Scientist: The target is a DUF4263 domain-containing protein from Rhizobium, possibly just one domain of it.

Its sequence: MERHVRTMLKLREIDRNFKRRSFNDGVYSATFPFVELANDKPVKILKPIYLGQDDPSRILDHGNKWLFTVNRLKQLLPRDIVFAVEGPTGQSSRRRAFQEAIDQFRASDIQVVDATREHELLEAVRS

The starting minibinder, 85 residues long: SDEETEKDERIDRLVERYRRRYPGHEEAWDIIEEIVDILAGPPESGALARLREELAALGGRSGAIPDLDRLIAELEREIRRIRRE

Modelled complex:
């Protein structure tokens, strides 16, 4: 997932504006792989997230980890946050958990795009 | 900085080389990519240990990456070397 996003950014020659950046509030810290900088200030975060785990609880746990991370570090992060997600195939219970995670991201003002759909990803990166 | 960008590109090529060796394994690679992101950034306490435990728990499942402990040790060593340069 992250490799696919990195390759796509390189092909469109926009990867040079994105770099890894860590954020730390004194207690909690996280590293985001794609942080767009404008005049050395973070202005956009793109985070690829795999949500295709084998069971619904693990999908929700992983989604909740990143939701918690964004909410915990919110005062340090740019307002423009995009999660590029890859969801499960098959089982309806896994798809329901995936949709619940997506709904929770959007309720926290996180933009969500399908990481497997290049057009959606590019639109989110360009906006 | 340009130097940090070049180091990130070297880490990217390194990870891509290892990933081609083990195609598929998407859940494992999601955790490994998170480990790489932490190693490529500022030093952290505790987070690597938790991620290694998650990966080990996953490694007990059917279709685990062969020789996973060696893979992680090699990635850590090479990423730390790139960061020191």
């Amino acid at each position: 997932m992250e490799r696919h996003v990195r390759t796509m950014l390189k092909l469109r020659e926009i990867d040079r504006n994105f770099k890894r950046r860590s954020f730390n509030d004194g207690v909690y810290s996280a590293t985001f792989p794609f942080v767009e900088l404008a005049n050395d200030k973070p202005v956009k975060i793109l985070k690829p997230i795999y949500l295709g785990q084998d069971d619904p609880s693990r999908i929700l746990d992983h989604g909740n980890k990143w939701l918690f991370t964004v909410n915990r570090l919110k005062q340090l992060l740019p307002r423009d946050i995009v999660f590029a997600v890859e969801g499960p195939t098959g089982q309806s219970s896994r798809r329901r958990a995936f949709q619940e995670a997506i709904d929770q991201f959007r309720a926290s003002d996180i933009q969500v795009v399908d990481a497997t759909r290049e057009h959606e990803l590019l639109e989110a990166v360009r906006s | 900085s340009d130097e940090e960008t070049e180091k990130d590109e070297r880490i990217d090529r390194l990870v891509e080389r290892y990933r081609r060796r083990y195609p598929g394994h998407e859940e494992a690679w999601d955790i490994i990519e998170e480990i790489v992101d932490i190693l490529a950034g500022p030093p952290e306490s505790g987070a690597l240990a938790r991620l290694r435990e998650e990966l080990a728990a996953l490694g007990g499942r059917s279709g685990a990456i062969p020789d996973l402990d060696r893979l992680i040790a090699e990635l850590e060593r090479e990423i730390r070397r790139i960061r020191r340069e």

What is the site like?

Colleague: It spans helices, strands and loops, mixing basic side chains with aromatic ones. The binder initially meets it mainly through its first two helices, both rich in acids. All the structures and binding outcomes we discuss are computed, not measured.

Scientist: Each step mutates the binder's best version so far, the template. What does D37K do?

Colleague: The modelled interface deteriorates sharply, leaving no reliable pose. Asp37, in helix 2, forms a salt bridge with target Arg20 and touches Pro33. Lysine might suit the target's nearby Glu2, but it probably replaces attraction to Arg20 with repulsion.

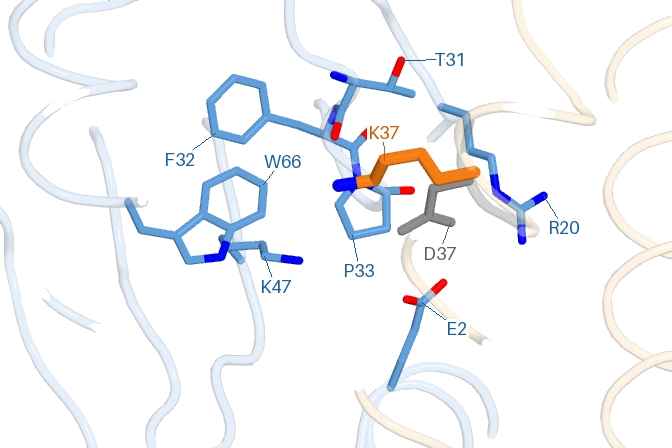
D37K overlaid on the earlier pose near target Glu2, Arg20 and Pro33, with the old side chain gray, the new one orange and target residues blue. Here and below, any dashes link polar atoms that lie close in one sampled model; the text goes by what most predictions agree on, which may be fewer bonds.

Scientist: And E26P, V36A and R61T together?

Colleague: A large deterioration, with no dependable placement predicted. In the template, Glu26 rests against target Tyr50, Val36 grazes Arg20, and the loop residue Arg61 lies near the like-charged target Arg58. Proline could disturb helix 2, but the mutations can't be judged separately.

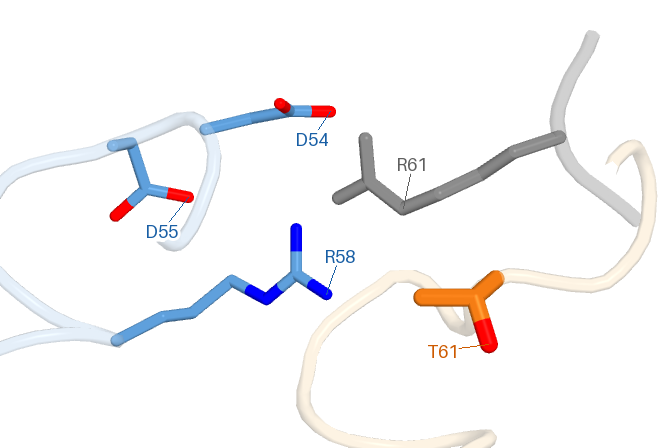
R61T overlaid on the earlier pose, beside target Asp54, Asp55 and Arg58.

Scientist: What about E9T, E27D and D37N?

Colleague: The modelled interface deteriorates badly, and the pose becomes uncertain. Threonine removes an acid near target Asp15. However, shortening Glu27 may strain its salt bridge to target Arg58, and Asn37 lacks the charge that pairs with Arg20. Either could outweigh that relief.

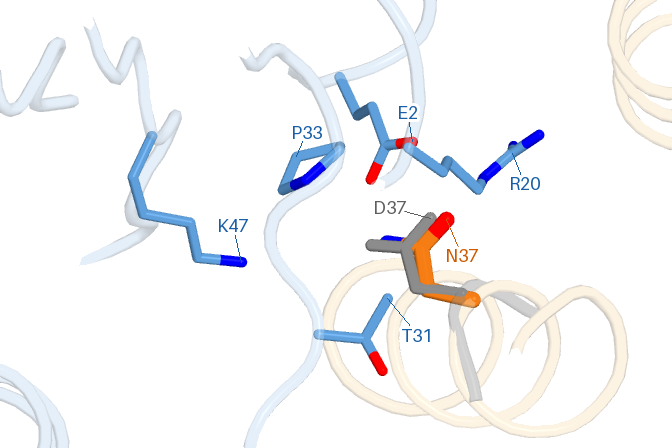
D37N overlaid on the earlier pose, near target Glu2, Arg20 and Pro33.

Scientist: How do E34D, P42F and R61E fare?

Colleague: They bring a steep deterioration, and the model cannot settle on a pose. Glu34 in helix 2 pairs with target Lys65 and lies against Trp66, while Pro42 touches target Ser22. Aspartate may fall short, or phenylalanine may reshape the loop, masking any benefit of an acid near target Arg58.

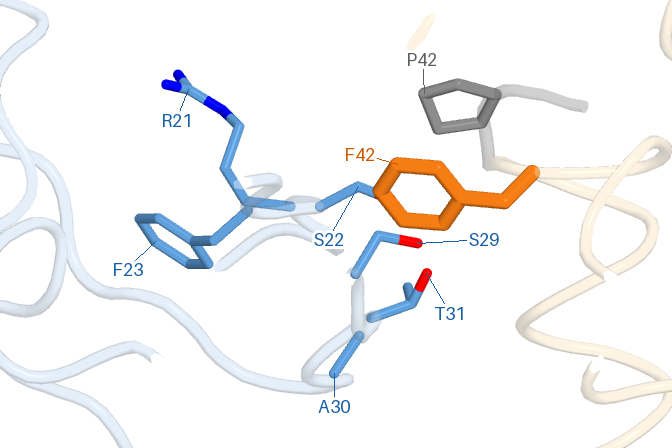
P42F overlaid on the earlier pose, near target Ser22, Ser29 and Thr31.

Scientist: Suppose the step is R19D, D30G and E44Y.

Colleague: Then the modelled interface deteriorates greatly, with no trustworthy pose. Arg19 in helix 1 touches target Arg3, Asp30 meets Tyr50 and hydrogen-bonds to His62, and Glu44 hydrogen-bonds to Ser29. Glycine removes a contacting side chain and may loosen helix 2, though it isn't tested alone.

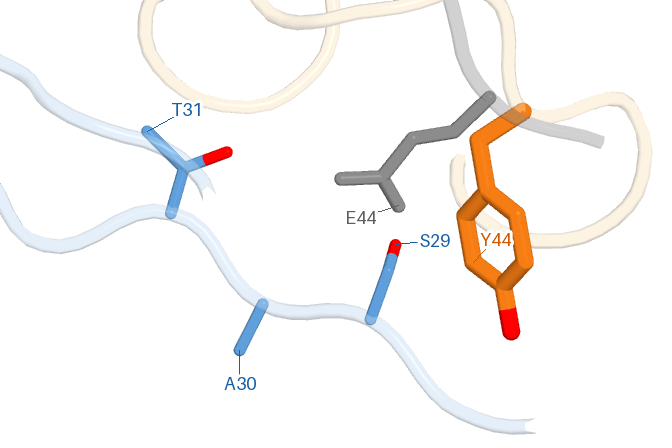
E44Y overlaid on the earlier pose, beside target Ser29, Ala30 and Thr31.

Scientist: What happens with just E33Q?

Colleague: The deterioration is large, and no convincing pose remains. Glu33 in helix 2 sits close to target Glu2 and forms a salt bridge with Arg3. Glutamine keeps roughly the same shape, so the charge seems worth having despite the neighbouring acid.

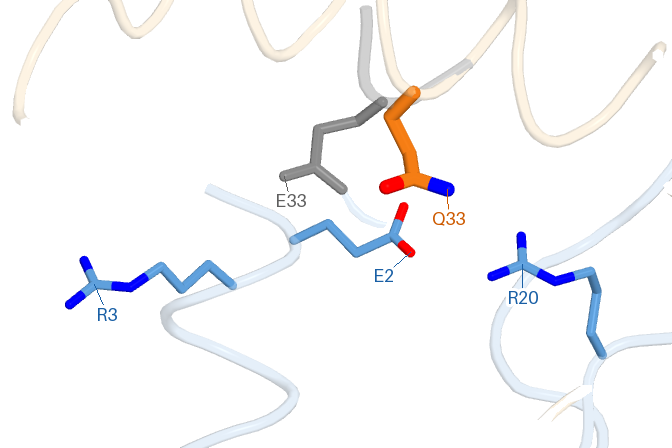
E33Q with target Glu2, Arg3 and Arg20.

Scientist: And D8I with E33D and E34Q?

Colleague: Again the modelled interface deteriorates severely, and placement is unresolved. The original acids pair with target Arg20, Arg3 and Lys65, respectively. Two lose their charge and the other loses reach, so the cost may be shared.

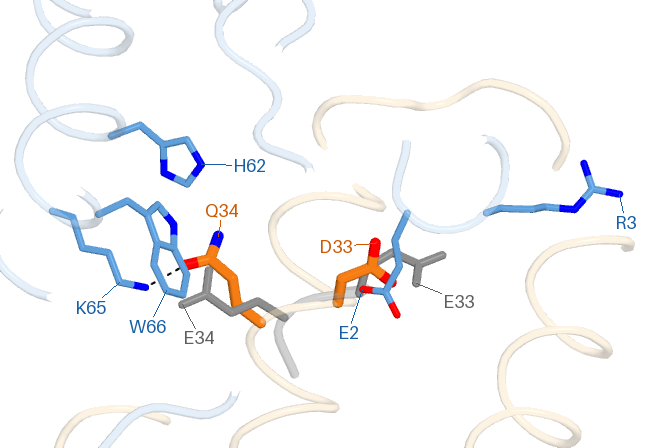
E34Q and E33D with target Glu2, Arg3, Lys65 and Trp66.

Scientist: What does L51I do in helix 3?

Colleague: It causes a large deterioration, with no credible pose predicted. Leu51 only brushes target Lys65, so its contacts don't explain this. Isoleucine branches closer to the backbone and might upset the binder's own packing.

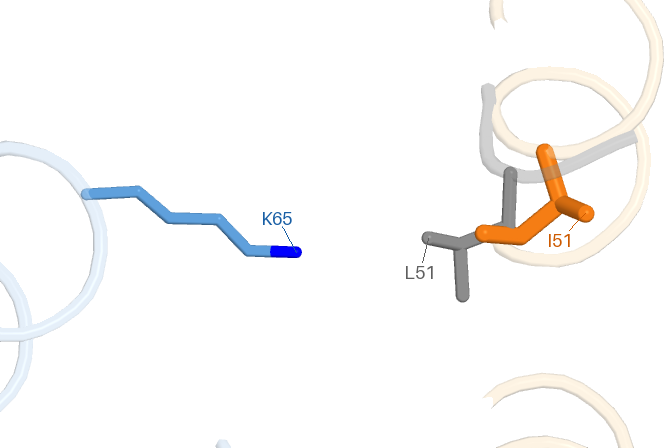
L51I overlaid on the earlier pose, near target Lys65.

Scientist: How about E26V, D30Y and D37T, all in helix 2?

Colleague: The modelled interface improves greatly, and this becomes the template. The pose shifts. Val26 keeps the contact with target Tyr50. Where Asp30 meets Tyr50 and His62, Tyr30 nestles against Met8, Pro48, Ile49, Tyr50 and Glu86, and hydrogen-bonds to Glu86. Thr37 gives up the salt bridge to target Arg20 and lies against Thr31, Phe32 and Pro33.

In helix 1, Glu4 and Glu9 gain salt bridges to target Arg21 and Arg16, while Asp12 loses its bridge to Arg6. Exchanging acids for side chains that cover nonpolar surface plausibly helps, but the credit belongs to the trio.

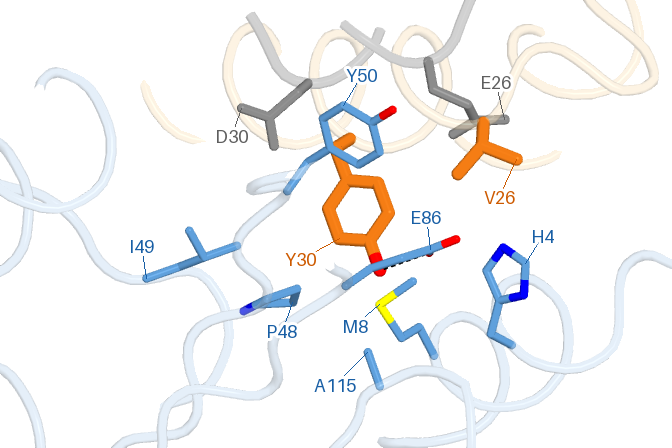
D30Y and E26V with target Met8, Pro48, Ile49, Tyr50 and Glu86.

Scientist: On that template, what does E9P do?

Colleague: The modelled interface deteriorates steeply and loses its defined pose. Proline cannot keep Glu9's salt bridge to target Arg16, and it lacks the backbone hydrogen that helps hold helix 1 together. Both may matter.

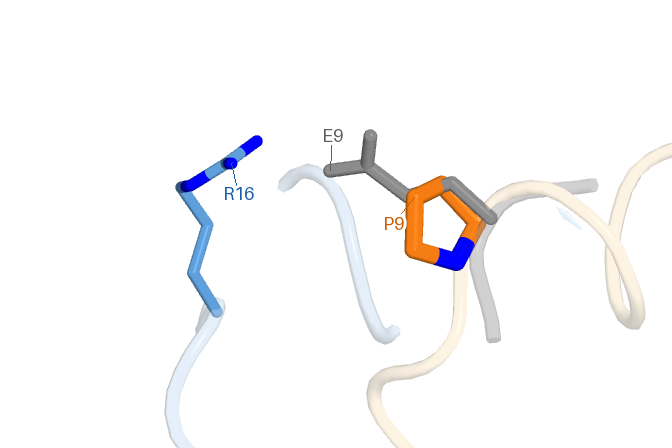
E9P overlaid on the earlier pose, beside target Arg16.

Scientist: And P23S, W29L and E44L?

Colleague: A major deterioration, with the binder's position left in doubt. Pro23 skims target Glu2, Trp29 in helix 2 covers Glu2, His4 and Val5, and Glu44 hydrogen-bonds to Ser29. Losing the broad tryptophan ring is a plausible cause, though not an isolated one.

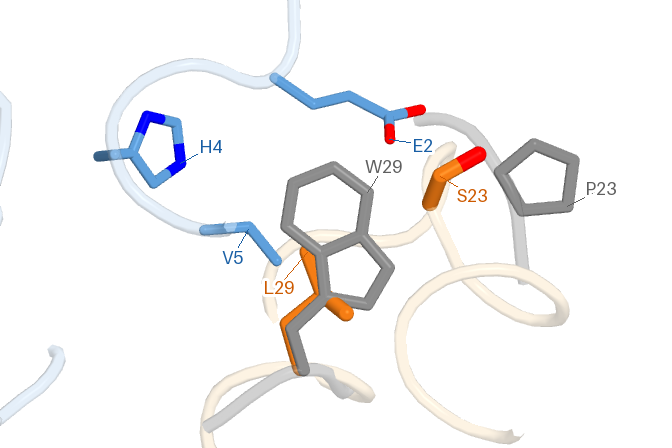
W29L and P23S overlaid on the earlier pose, near target Glu2, His4 and Val5.

Scientist: What about E34L alone?

Colleague: The modelled interface deteriorates markedly, without a reliable pose. In this template Glu34 pairs with target Lys47, and Lys65 is nearby. Leucine offers those charges no partner, which suggests the position needs an acid.

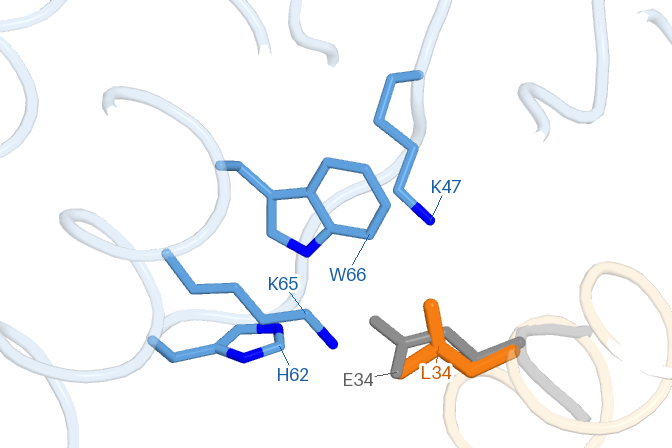
E34L overlaid on the earlier pose, near target Lys47, His62, Lys65 and Trp66.

Scientist: What comes of E54A?

Colleague: It deteriorates, though less drastically. From helix 3, Glu54 hydrogen-bonds to target His62 and forms a salt bridge with Lys65, whereas alanine makes no lasting contact. Binder Asp12 regains target Arg6 but Ile11 leaves Arg20, and the rearrangement apparently doesn't compensate.

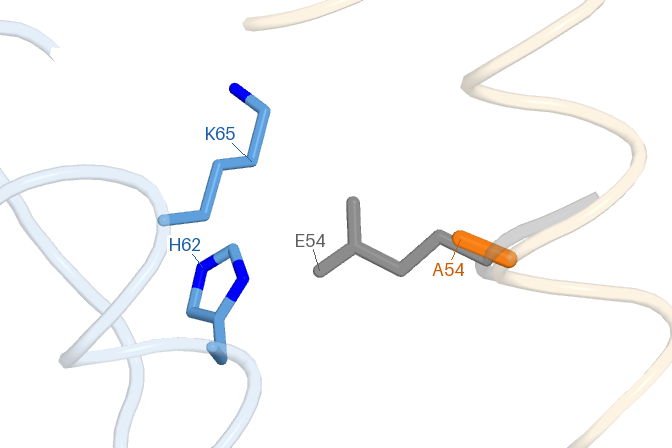
E54A with target His62 and Lys65.

Scientist: And E27H?

Colleague: Here the modelled interface deteriorates a great deal. Histidine touches target Tyr50 just as glutamate does, so that contact explains little. Elsewhere, despite some gains, Val26 leaves target Tyr50, Tyr30 leaves Met8, and Glu9 loses Arg16. The ring may unsettle its neighbours' fit.

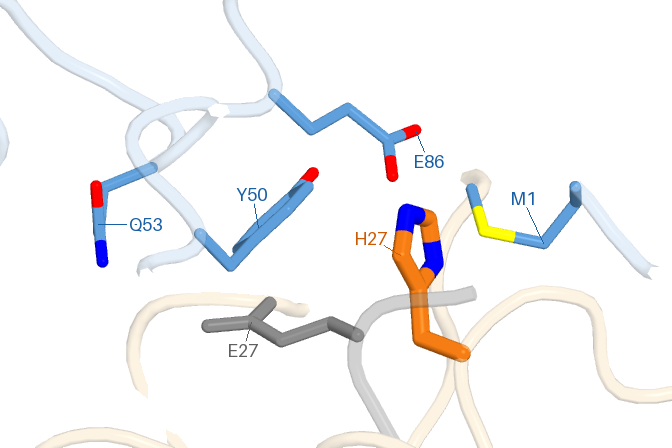
E27H with target Met1, Tyr50, Gln53 and Glu86.

Scientist: How does a step with E4W, Y30E and T37L turn out?

Colleague: With a large deterioration of the modelled interface. The pose shifts, and Trp4 only grazes the target where Glu4 pairs with Arg21. Of the tyrosine's partners, Glu30 keeps just target Tyr50. Leu37 touches target Arg20, Thr31 and Pro33, but not Phe32. This fits an important role for Tyr30 without proving it.

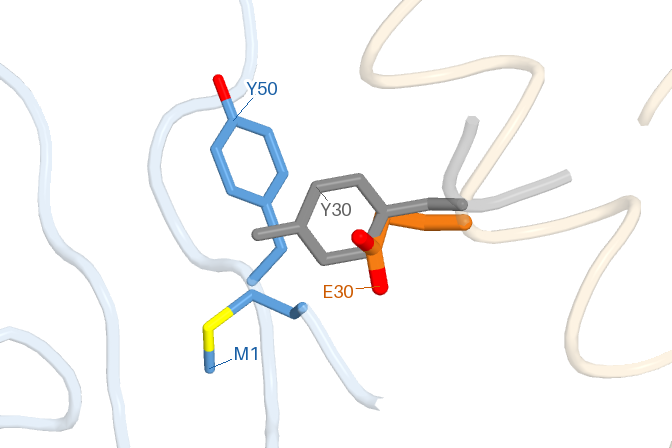
Y30E with target Met1 and Tyr50, the old binder overlaid on the new pose.

Scientist: What does E44G do?

Colleague: The modelled interface improves substantially, making this the template. Glu44's hydrogen bond to target Ser29 goes, and glycine makes no steady contact. Binder Glu34 also loses target Lys47. Helix 1 gains, though: Glu4 touches target Lys19, Thr5 touches Arg16, and Asp8 hydrogen-bonds to Arg20's backbone. Glycine may let the loop relax and the binder seat better, a freedom that tyrosine and leucine, tried only in combinations, wouldn't offer.

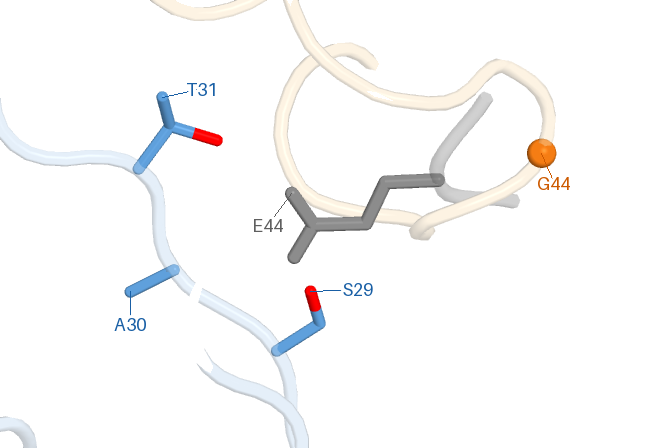
E44G with target Ser29, Ala30 and Thr31.

Scientist: Which design is best overall?

Colleague: The one carrying E26V, D30Y, D37T and E44G. Its modelled interface is confidently placed and greatly improved over the start.

Its sequence: SDEETEKDERIDRLVERYRRRYPGHVEAWYIIEEIVTILAGPPGSGALARLREELAALGGRSGAIPDLDRLIAELEREIRRIRRE

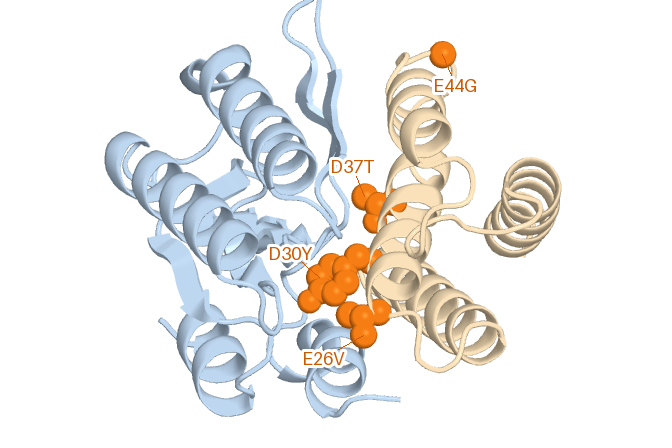
The whole final complex, with the target pale blue, the binder pale orange and side chains that differ from the start as orange spheres.

Scientist: So what does this target want from a binder?

Colleague: The predictions favor uncharged contacts along helix 2, supported by acids. Tyr30 reaches the target patch around Met8, Pro48 and Tyr50, with its hydroxyl meeting Glu86. Val26 adjoins target Tyr50, Trp29 covers the start of the target's chain, and compact Thr37 fits against Phe32 and Pro33. The evidence for these comes from combined mutations.

Among the acids, single mutations support glutamate at 27, 33, 34 and 54, with the Glu33 test made in the earlier pose. In the final model, Glu27 touches target Tyr50, Glu33 pairs with Arg20, and Glu34 and Glu54 pair with Lys65. Helix 1 sets Glu4, Asp8, Glu9 and Asp12 against the target's arginines. At loop position 44, glycine is favored over a hydrogen-bonding glutamate.

The predictions argue against neutralizing those four tested glutamates, placing lysine at 37, or putting proline into helix 1. Even swapping Leu51 for isoleucine is costly in the starting design, so a residue with little target contact isn't necessarily free to change.